The target is the prophage CP4-57 regulatory protein AlpA from Micromonosporaceae: MTRIPLMAIGEIRGRLGVGETRARVIVKRPGFPEPVWELSTGRVWLADEVEAWIAANRPDVAEPAEGDAGQ

The starting antibody Fv, with VH and VL each numbered sequentially, is: VH: QVQLVQSGAEVKKPGASVKVSCKASGYTFTSSVMNWVRQAPGQGLEWIGWIITSSGRTKYNEKFKGRVTMTRDTSISTAYMELSRLRSDDTAVYYCATNLFYTKDGTDYWGQGTLVTVSS VL: DIQMTQSPSSLSASVGDRVTITCKASQNIDDYLAWFQQKPGKAPKALIYSASKLASGVPSRFSGSGSGTDFTLTISSLQPEDFATYYCQQRSSNGYTFGQGTKLEIK

A model of the two together, with the target as the first chain:
């Protein structure tokens, strides 16, 4: 299955292992990547940009869950 | 073993450009971010910018915007930083440094540095 | 944009001493702060990420604390190999910022 190169807030929240309120605070930080689209269902980010932010700021959660590992 | 090997030292005149290369090995190049950092003689570290190696998207320190271009060639696992309109105060050691995706260890990896000397 | 101010600029200490270096941000950066060590002629090495988390392979005598604007790096029992310059770096914005550095010399 081809890895989806995009994340919405739910994917980010799951990736970081945080609750919804915490995730919404995090994505508003100036250093967090900007979303590349805003759809009627919500904002969309590039996964590699989110992973770059994780590598810099949250390497403690860097391993993705089994079955949805990034590339 | 993760390794970043940078191009050799350069001597430039004011007004010229320099392009420093950073060849990566020992990890998945496209699952990383490459930072560029410089250090003038006897001075502290200064962040220049980063490039996300998969997409080529960049962020630059505002001080260098308009004079710096970061690129990469994924086919040879190499990142580049080009600085134009050089001035004497651009004399520094230029480092590449990478943060790898999907590791928990918090370890960064640095190149050996490239001395760029700008003098008349 | 975000200024990072380290204190002190330099200090001298003896092997076995407890050493504390501070870093102050010009605005709230949460815990998005790293600490680096640099020895003469060498590239920097990451010690601490997320203000308080030890990077892999870094000795446990190093610790970090703080959030918001005030941060500390502590070496609990100074060793001869800790002779270096230390930098903080904020990562909470689109542009990262290093502090000016703290040179640690052995008496």
């Amino acid at each position: 299955m081809t890895r989806i190169p995009l994340m919405a807030i739910g994917e980010i929240r799951g990736r970081l292992g945080v609750g919804e309120t915490r995730a919404r605070v995090i994505v508003k930080r100036p250093g967090f990547p900007e979303p590349v689209w805003e759809l009627s269902t919500g904002r969309v980010w590039l996964a590699d940009e989110v992973e770059a932010w994780i590598a810099a700021n949250r390497p403690d959660v860097a391993e993705p869950a089994e079955g949805d590992a990034g590339q | 073993q993760v390794q970043l090997v940078q191009s050799g030292a350069e001597v430039k005149k004011p007004g010229a450009s320099v392009k420093v290369s950073c060849k990566a090995s020992g990890y998945t190049f496209t699952s990383s971010v490459m930072n560029w950092v410089r250090q003038a003689p006897g001075q502290g570290l200064e962040w220049i910018g980063w490039i996300i190696t998969s997409s080529g998207r960049t962020k630059y320190n505002e001080k260098f915007k308009g004079r710096v271009t970061m690129t990469r060639d994924t086919s040879i696992s190499t990142a580049y930083m080009e600085l134009s309109r050089l001035r004497s105060d651009d004399t520094a050691v230029y480092y590449c440094a990478t943060n790898l995706f999907y590791t928990k260890d918090g370890t960064d990896y640095w190149g050996q540095g490239t001395l760029v000397t700008v003098s008349s | 944009d975000i200024q990072m101010t380290q204190s002190p600029s330099s200090l001298s200490a003896s092997v076995g001493d407890r050493v504390t270096i501070t870093c102050k941000a010009s605005q709230n950066i949460d815990d998005y702060l790293a600490w680096f060590q640099q020895k003469p002629g060498k590239a920097p090495k990451a010690l601490i990420y997320s203000a308080s988390k030890l990077a892999s392979g870094v000795p446990s005598r190093f610790s970090g604390s703080g959030s918001g604007t005030d941060f500390t790096l502590t070496i609990s029992s100074l060793q001869p190999e800790d002779f270096a310059t230390y930098y903080c770096q904020q990562r909470s914005s689109n542009g990262y910022t290093f502090g000016q550095g703290t040179k640690l010399e052995i008496k």

Every structure and binding outcome here is a prediction, and nothing has been measured.

True or false: mutating VH Arg57 to Trp and VH Phe101 to Tyr would cost the binder some binding? True, predicted binding falls sharply, and no reliable complex emerges. Arg57 forms a salt bridge with the target's Glu49, which Trp cannot replace, while Tyr adds a hydroxyl to a ring resting on the helix from Asp48 to Ala55. Either could be responsible, and the starting design remains the baseline.

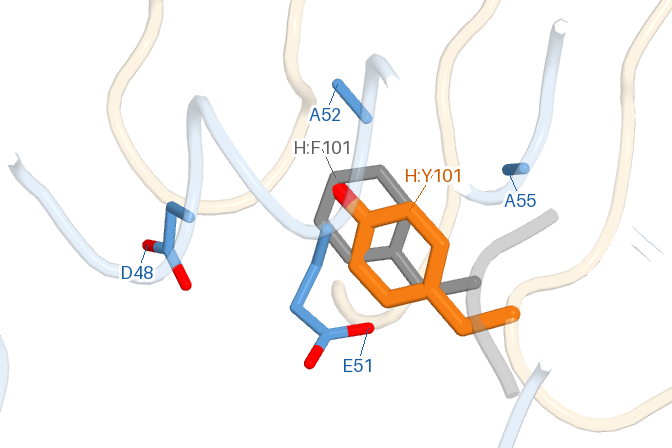
VH Phe101 to Tyr beside target Asp48, Glu51, Ala52 and Ala55, with the old side chain gray, the new one orange and the target's residues blue. These views use one predicted model apiece and draw its polar contacts as dashes; the text counts only contacts that most of the models share.

Would VH Ser54 to Lys with VH Lys104 to Met hurt the binder's grip? Yes, it is predicted to weaken greatly, leaving the pose uncertain. Ser54 hydrogen-bonds to the target's Asp48, and Lys104 pairs with Glu63. Met cannot keep that salt bridge, and Lys may be too long for the serine's place despite its suitable charge.

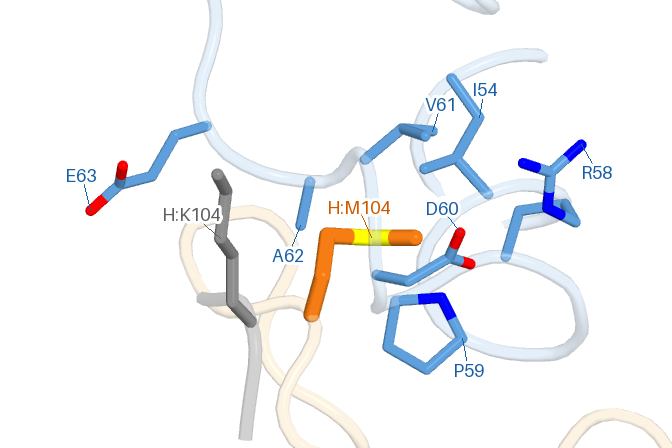
VH Lys104 to Met, overlaid on the earlier pose, near target Asp60 and Glu63.

What happens to binding with VL Tyr32 to Gln? Very little, by prediction. Tyr lies against the target's Arg29, Trp53 and Asn57. Gln gives up Arg29 but touches Gly31 and hydrogen-bonds to Trp53, so a ring seems unnecessary here. The baseline keeps Tyr.

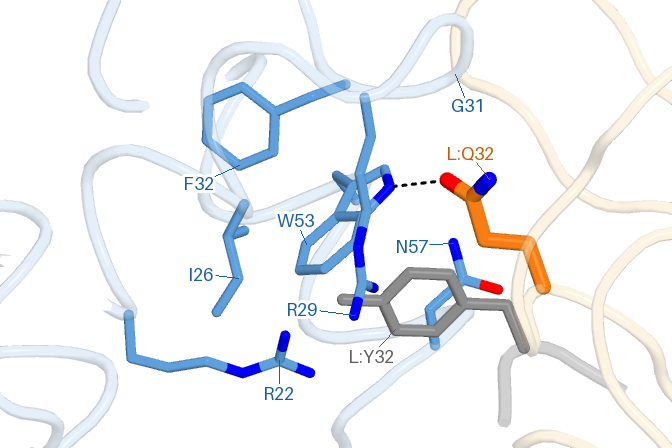
VL Tyr32 to Gln among target Arg29, Gly31, Trp53 and Asn57.

Is it true that VH Ile52 to His with VL Ser92 to Asn would leave binding unaffected? No, predicted binding drops steeply, with no dependable pose. Ile52 nestles against the target's Asp48, Glu49 and Ala52, where a polar ring may fit badly. Ser92 bonds to Gly31 through its backbone, which Asn could also do, but the mutations are not tested apart.

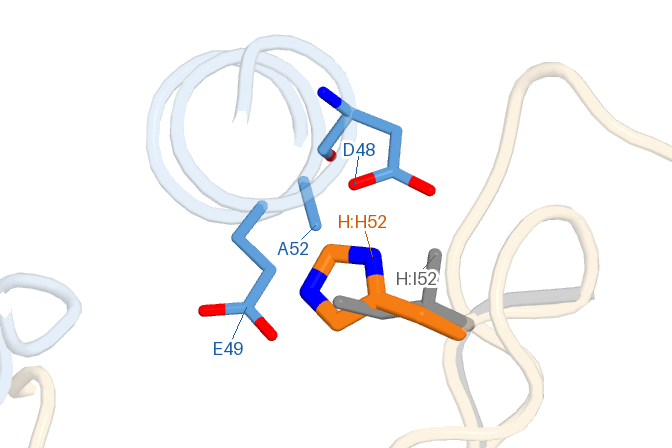
VH Ile52 to His, overlaid on the earlier pose, by target Asp48, Glu49 and Ala52.

True or false: VH Ile52 to Leu would cost some binding? False, predicted binding improves, and this becomes the baseline. Leu keeps the target's Asp48 and Glu49 but loses Ala52. Elsewhere, VL Asp31 gains a salt bridge to Arg58 and VH Tyr102 reaches Arg15, while VL loses hydrogen bonds to Arg29 and Gly31. The benefit may come from the whole interface settling differently.

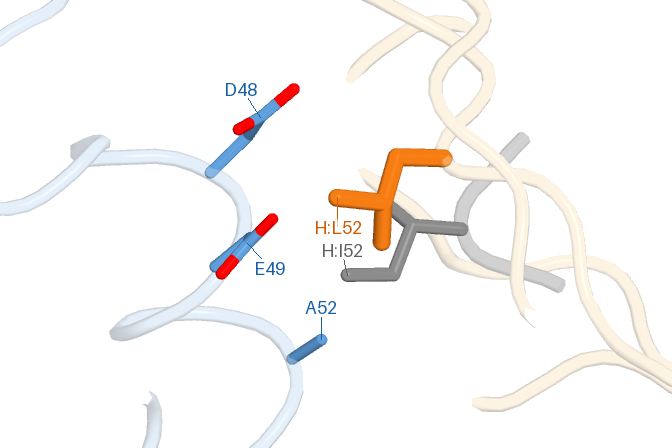
VH Ile52 to Leu by target Asp48, Glu49 and Ala52.

Would VH Tyr102 to Gly loosen the grip? Yes, modelled binding weakens. This CDR-H3 tyrosine hydrogen-bonds to the target's Arg3 and leans on Arg15, Glu51 and Pro64. Gly only grazes Ala62 and Glu63, and neighboring VH Phe101 loses Asp48. The missing ring probably explains the decline.

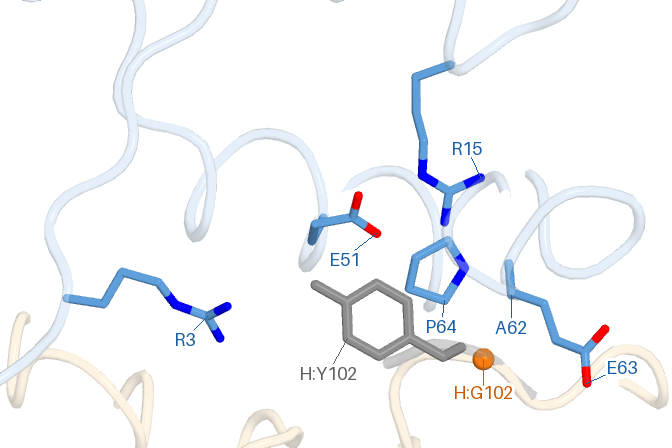
VH Tyr102 to Gly near target Arg3, Arg15, Glu51 and Pro64.

What happens with VH Leu100 to Tyr and VL Ser93 to Ile? Predicted binding gets weaker. Leu100 brushes the target's Ala55, whereas Tyr finds no lasting contact, and VH Tyr102 slips off Arg15 and Glu51. Ile93 reaches Ala52 and Trp53 but lacks the hydroxyl that bonds to the backbone of Gly31 and Phe32. Either change could matter.

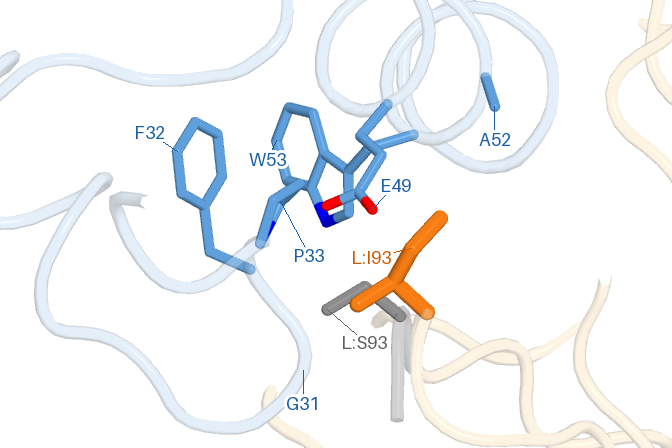
VL Ser93 to Ile by target Gly31, Phe32, Pro33, Ala52 and Trp53.

Would VH Leu52 to Ile with VL Asn94 to His leave binding unaffected? No, a large drop is predicted. Ile regains the target's Ala52, but the salt bridge from VL Asp31 to Arg58 disappears. His, like Asn, only skims the loop around Glu34. Undoing the earlier gain may contribute, though the contacts do not account for so large a loss.

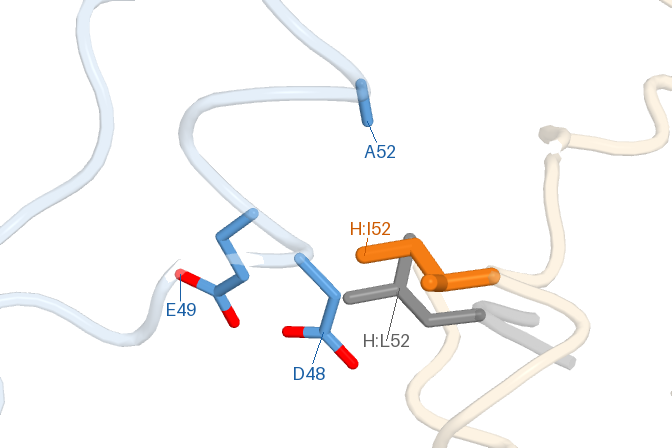
VH Leu52 to Ile by target Asp48, Glu49 and Ala52.

True or false: VH Asn99 to Leu with VH Tyr102 to Gly would cost some binding? False, the model shows a gain, and both mutations enter the baseline. Asn99 hardly reaches the target's Ala55, while Leu settles against Ala56. Gly102 again surrenders the tyrosine's firm contacts. Since Gly alone does harm on the same baseline, Leu99 earns the credit, probably by covering a nonpolar patch of helix.

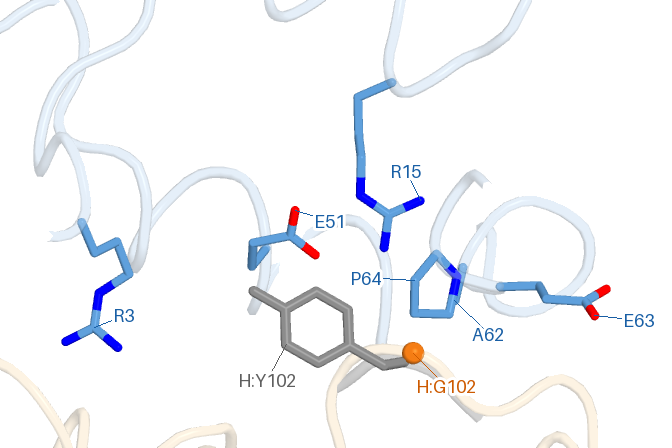
VH Tyr102 to Gly near target Arg3, Arg15, Glu51 and Pro64.

Would VH Ser54 to Thr with VH Ser55 to Asn hurt the grip? Yes, severely in the prediction, which yields no trustworthy pose. Ser54 now only brushes the target's Asp48, but Ser55 holds it through both backbone and side chain. Larger residues may crowd this CDR-H2 turn, even though they can still form hydrogen bonds.

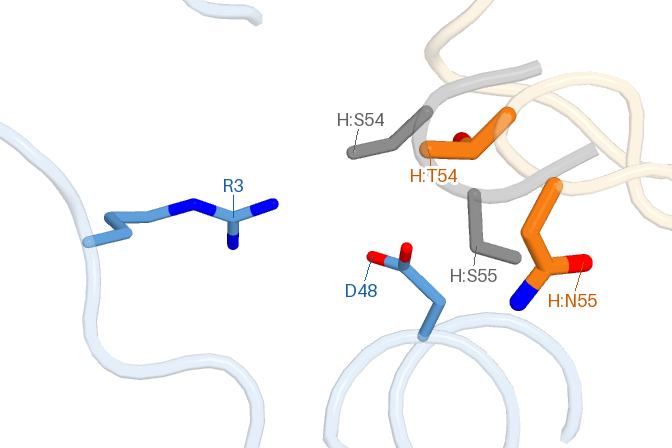
VH Ser54 to Thr and Ser55 to Asn near target Arg3 and Asp48.

What happens with VL Tyr32 to Val and VL Ser93 to His? Binding is expected to weaken. The shorter Val keeps the target's Asn57 but loses Gly31 and Trp53. His93 trades serine's side-chain bonds to the Gly31 and Phe32 backbone for one to Glu49. VL Asp31 also loses Arg58, so several losses may add up.

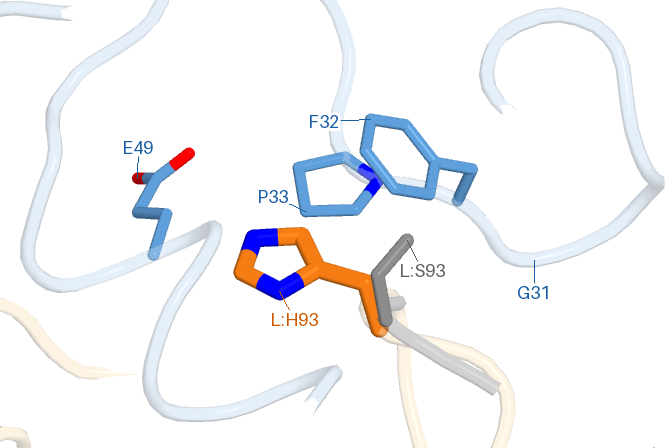
VL Ser93 to His by target Gly31, Phe32, Pro33 and Glu49.

Is it true that VH Val33 to Asp would leave binding unaffected? No, predicted binding plunges, and the pose becomes unreliable. Val33, in CDR-H1, rests on the target's Ala52. Asp would likely bury a negative charge against that methyl group, on a helix already carrying Asp48, Glu49 and Glu51.

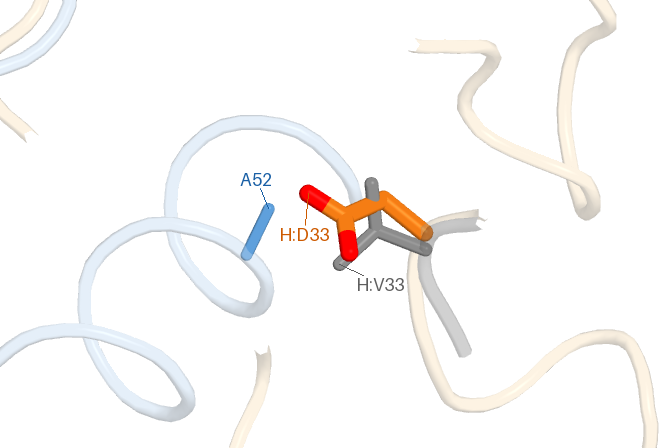
VH Val33 to Asp, overlaid on the earlier pose, beside target Ala52.

True or false: VL Tyr49 to Lys would cost some binding? True, the predicted loss is large, with no convincing complex. This framework tyrosine lies against the target's Pro59. Aromatic rings suit proline well, and a flexible, charged Lys is probably a poor substitute, even with Asp60 nearby.

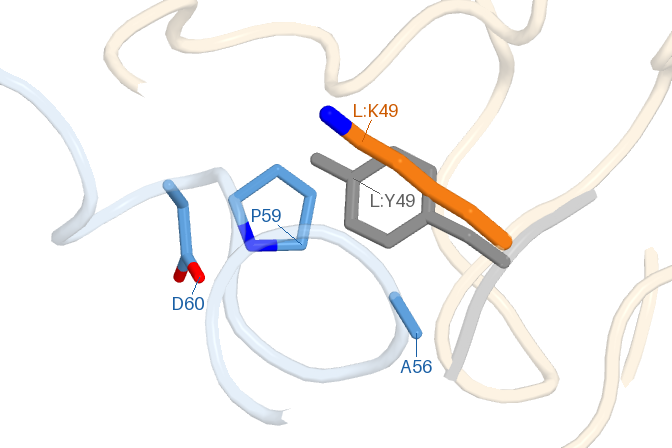
VL Tyr49 to Lys, overlaid on the earlier pose, near target Ala56, Pro59 and Asp60.

Would VL Tyr32 to Glu with VL Asn94 to His hurt the grip? No, it is predicted to improve, and both join the baseline. Glu keeps tyrosine's contacts with the target's Trp53 and Asn57, adding a hydrogen bond to Trp53 and a salt bridge to Arg29, which VL Asp31 now also engages. Where Asn94 only grazes Pro30, His bonds to the backbone of Pro30 and Phe32 and touches Glu34. Both look useful, though neither is tested alone and His94 also appears in an earlier, much weaker design.

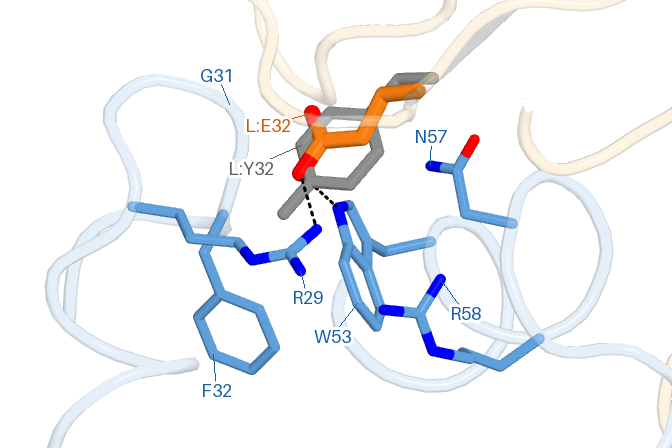
VL Tyr32 to Glu among target Arg29, Gly31, Trp53 and Asn57.

What happens with VH Thr103 to Ser and VL Ser93 to Met? Predicted binding is roughly unchanged, so the baseline stands. Position 103 is barely in reach of the target's Pro59 either way. Met93 loses serine's side-chain bonds to Gly31 and Phe32 but gains contact with Ala52 and Trp53, perhaps an even exchange.

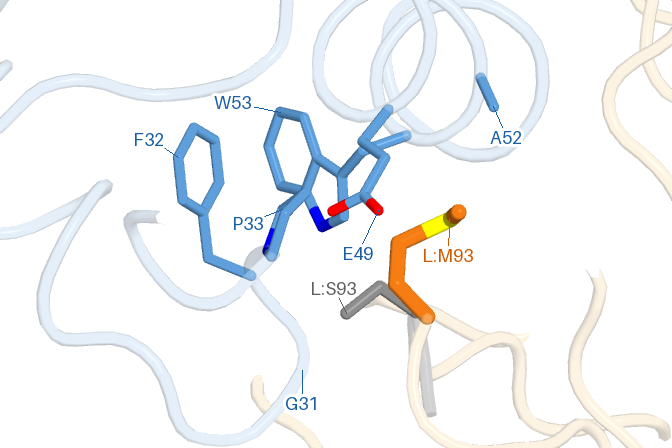
VL Ser93 to Met by target Gly31, Phe32, Pro33, Ala52 and Trp53.

Is it true that VL Tyr96 to Leu would leave binding unaffected? No, computed binding falls a long way. Tyr96 only skims the target's Ala52 and Ala56, and Leu makes no stable contact. Meanwhile VH Leu99 loses Ala56, and VH Phe101 shifts there from Asp48 and Glu51. The tyrosine may matter chiefly as a brace for CDR-H3.

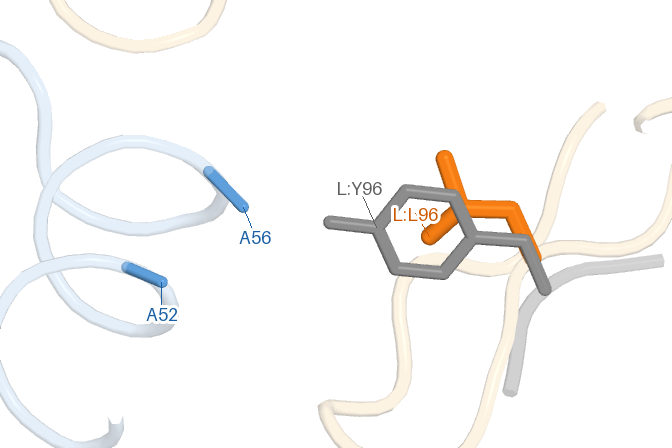
VL Tyr96 to Leu near target Ala52 and Ala56.

The best design combines VH Ile52 to Leu, Asn99 to Leu and Tyr102 to Gly with VL Tyr32 to Glu and Asn94 to His. It has a confidently modelled interface and is predicted to bind far better than the start: VH: QVQLVQSGAEVKKPGASVKVSCKASGYTFTSSVMNWVRQAPGQGLEWIGWILTSSGRTKYNEKFKGRVTMTRDTSISTAYMELSRLRSDDTAVYYCATLLFGTKDGTDYWGQGTLVTVSS VL: DIQMTQSPSSLSASVGDRVTITCKASQNIDDELAWFQQKPGKAPKALIYSASKLASGVPSRFSGSGSGTDFTLTISSLQPEDFATYYCQQRSSHGYTFGQGTKLEIK

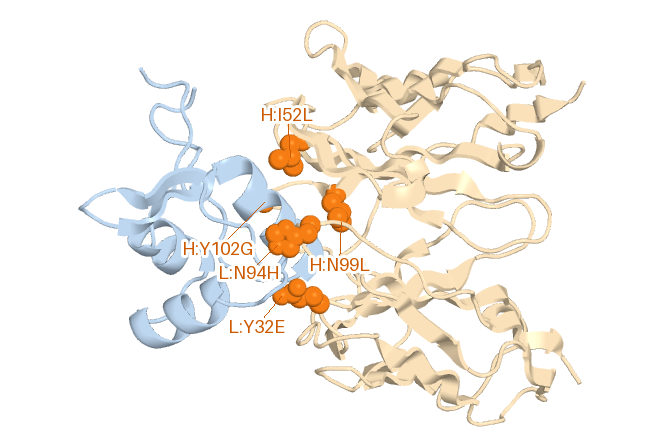
The final complex, with the target pale blue, the binder pale orange and the side chains that differ from the start as orange spheres.

So what does this target want from a binder? Along its helix from Asp48 to Asn57, the predictions favor nonpolar side chains: VH Val33, Leu52, Leu99 and Phe101, apparently supported by VL Tyr96. The helix's acidic end is met by small VH Ser55 at Asp48 and positive VH Arg57 at Glu49, while VL Ser50 and Arg91 hydrogen-bond to the backbone at its other end.

Around the target's Arg29 and Arg58, the favored design places acidic VL Asp31 and Glu32. VL Ser93 and His94 bond to the backbone from Pro30 to Phe32, though position 93 appears to tolerate Met, and aromatic VL Tyr49 covers Pro59.

The predictions argue against a negative charge facing Ala52, against giving up the rings at VL 49 and 96, and against removing VH Tyr102 without a compensating gain. Less certainly, since those mutations come in pairs, they also discourage enlarging the CDR-H2 serines or replacing VH Arg57.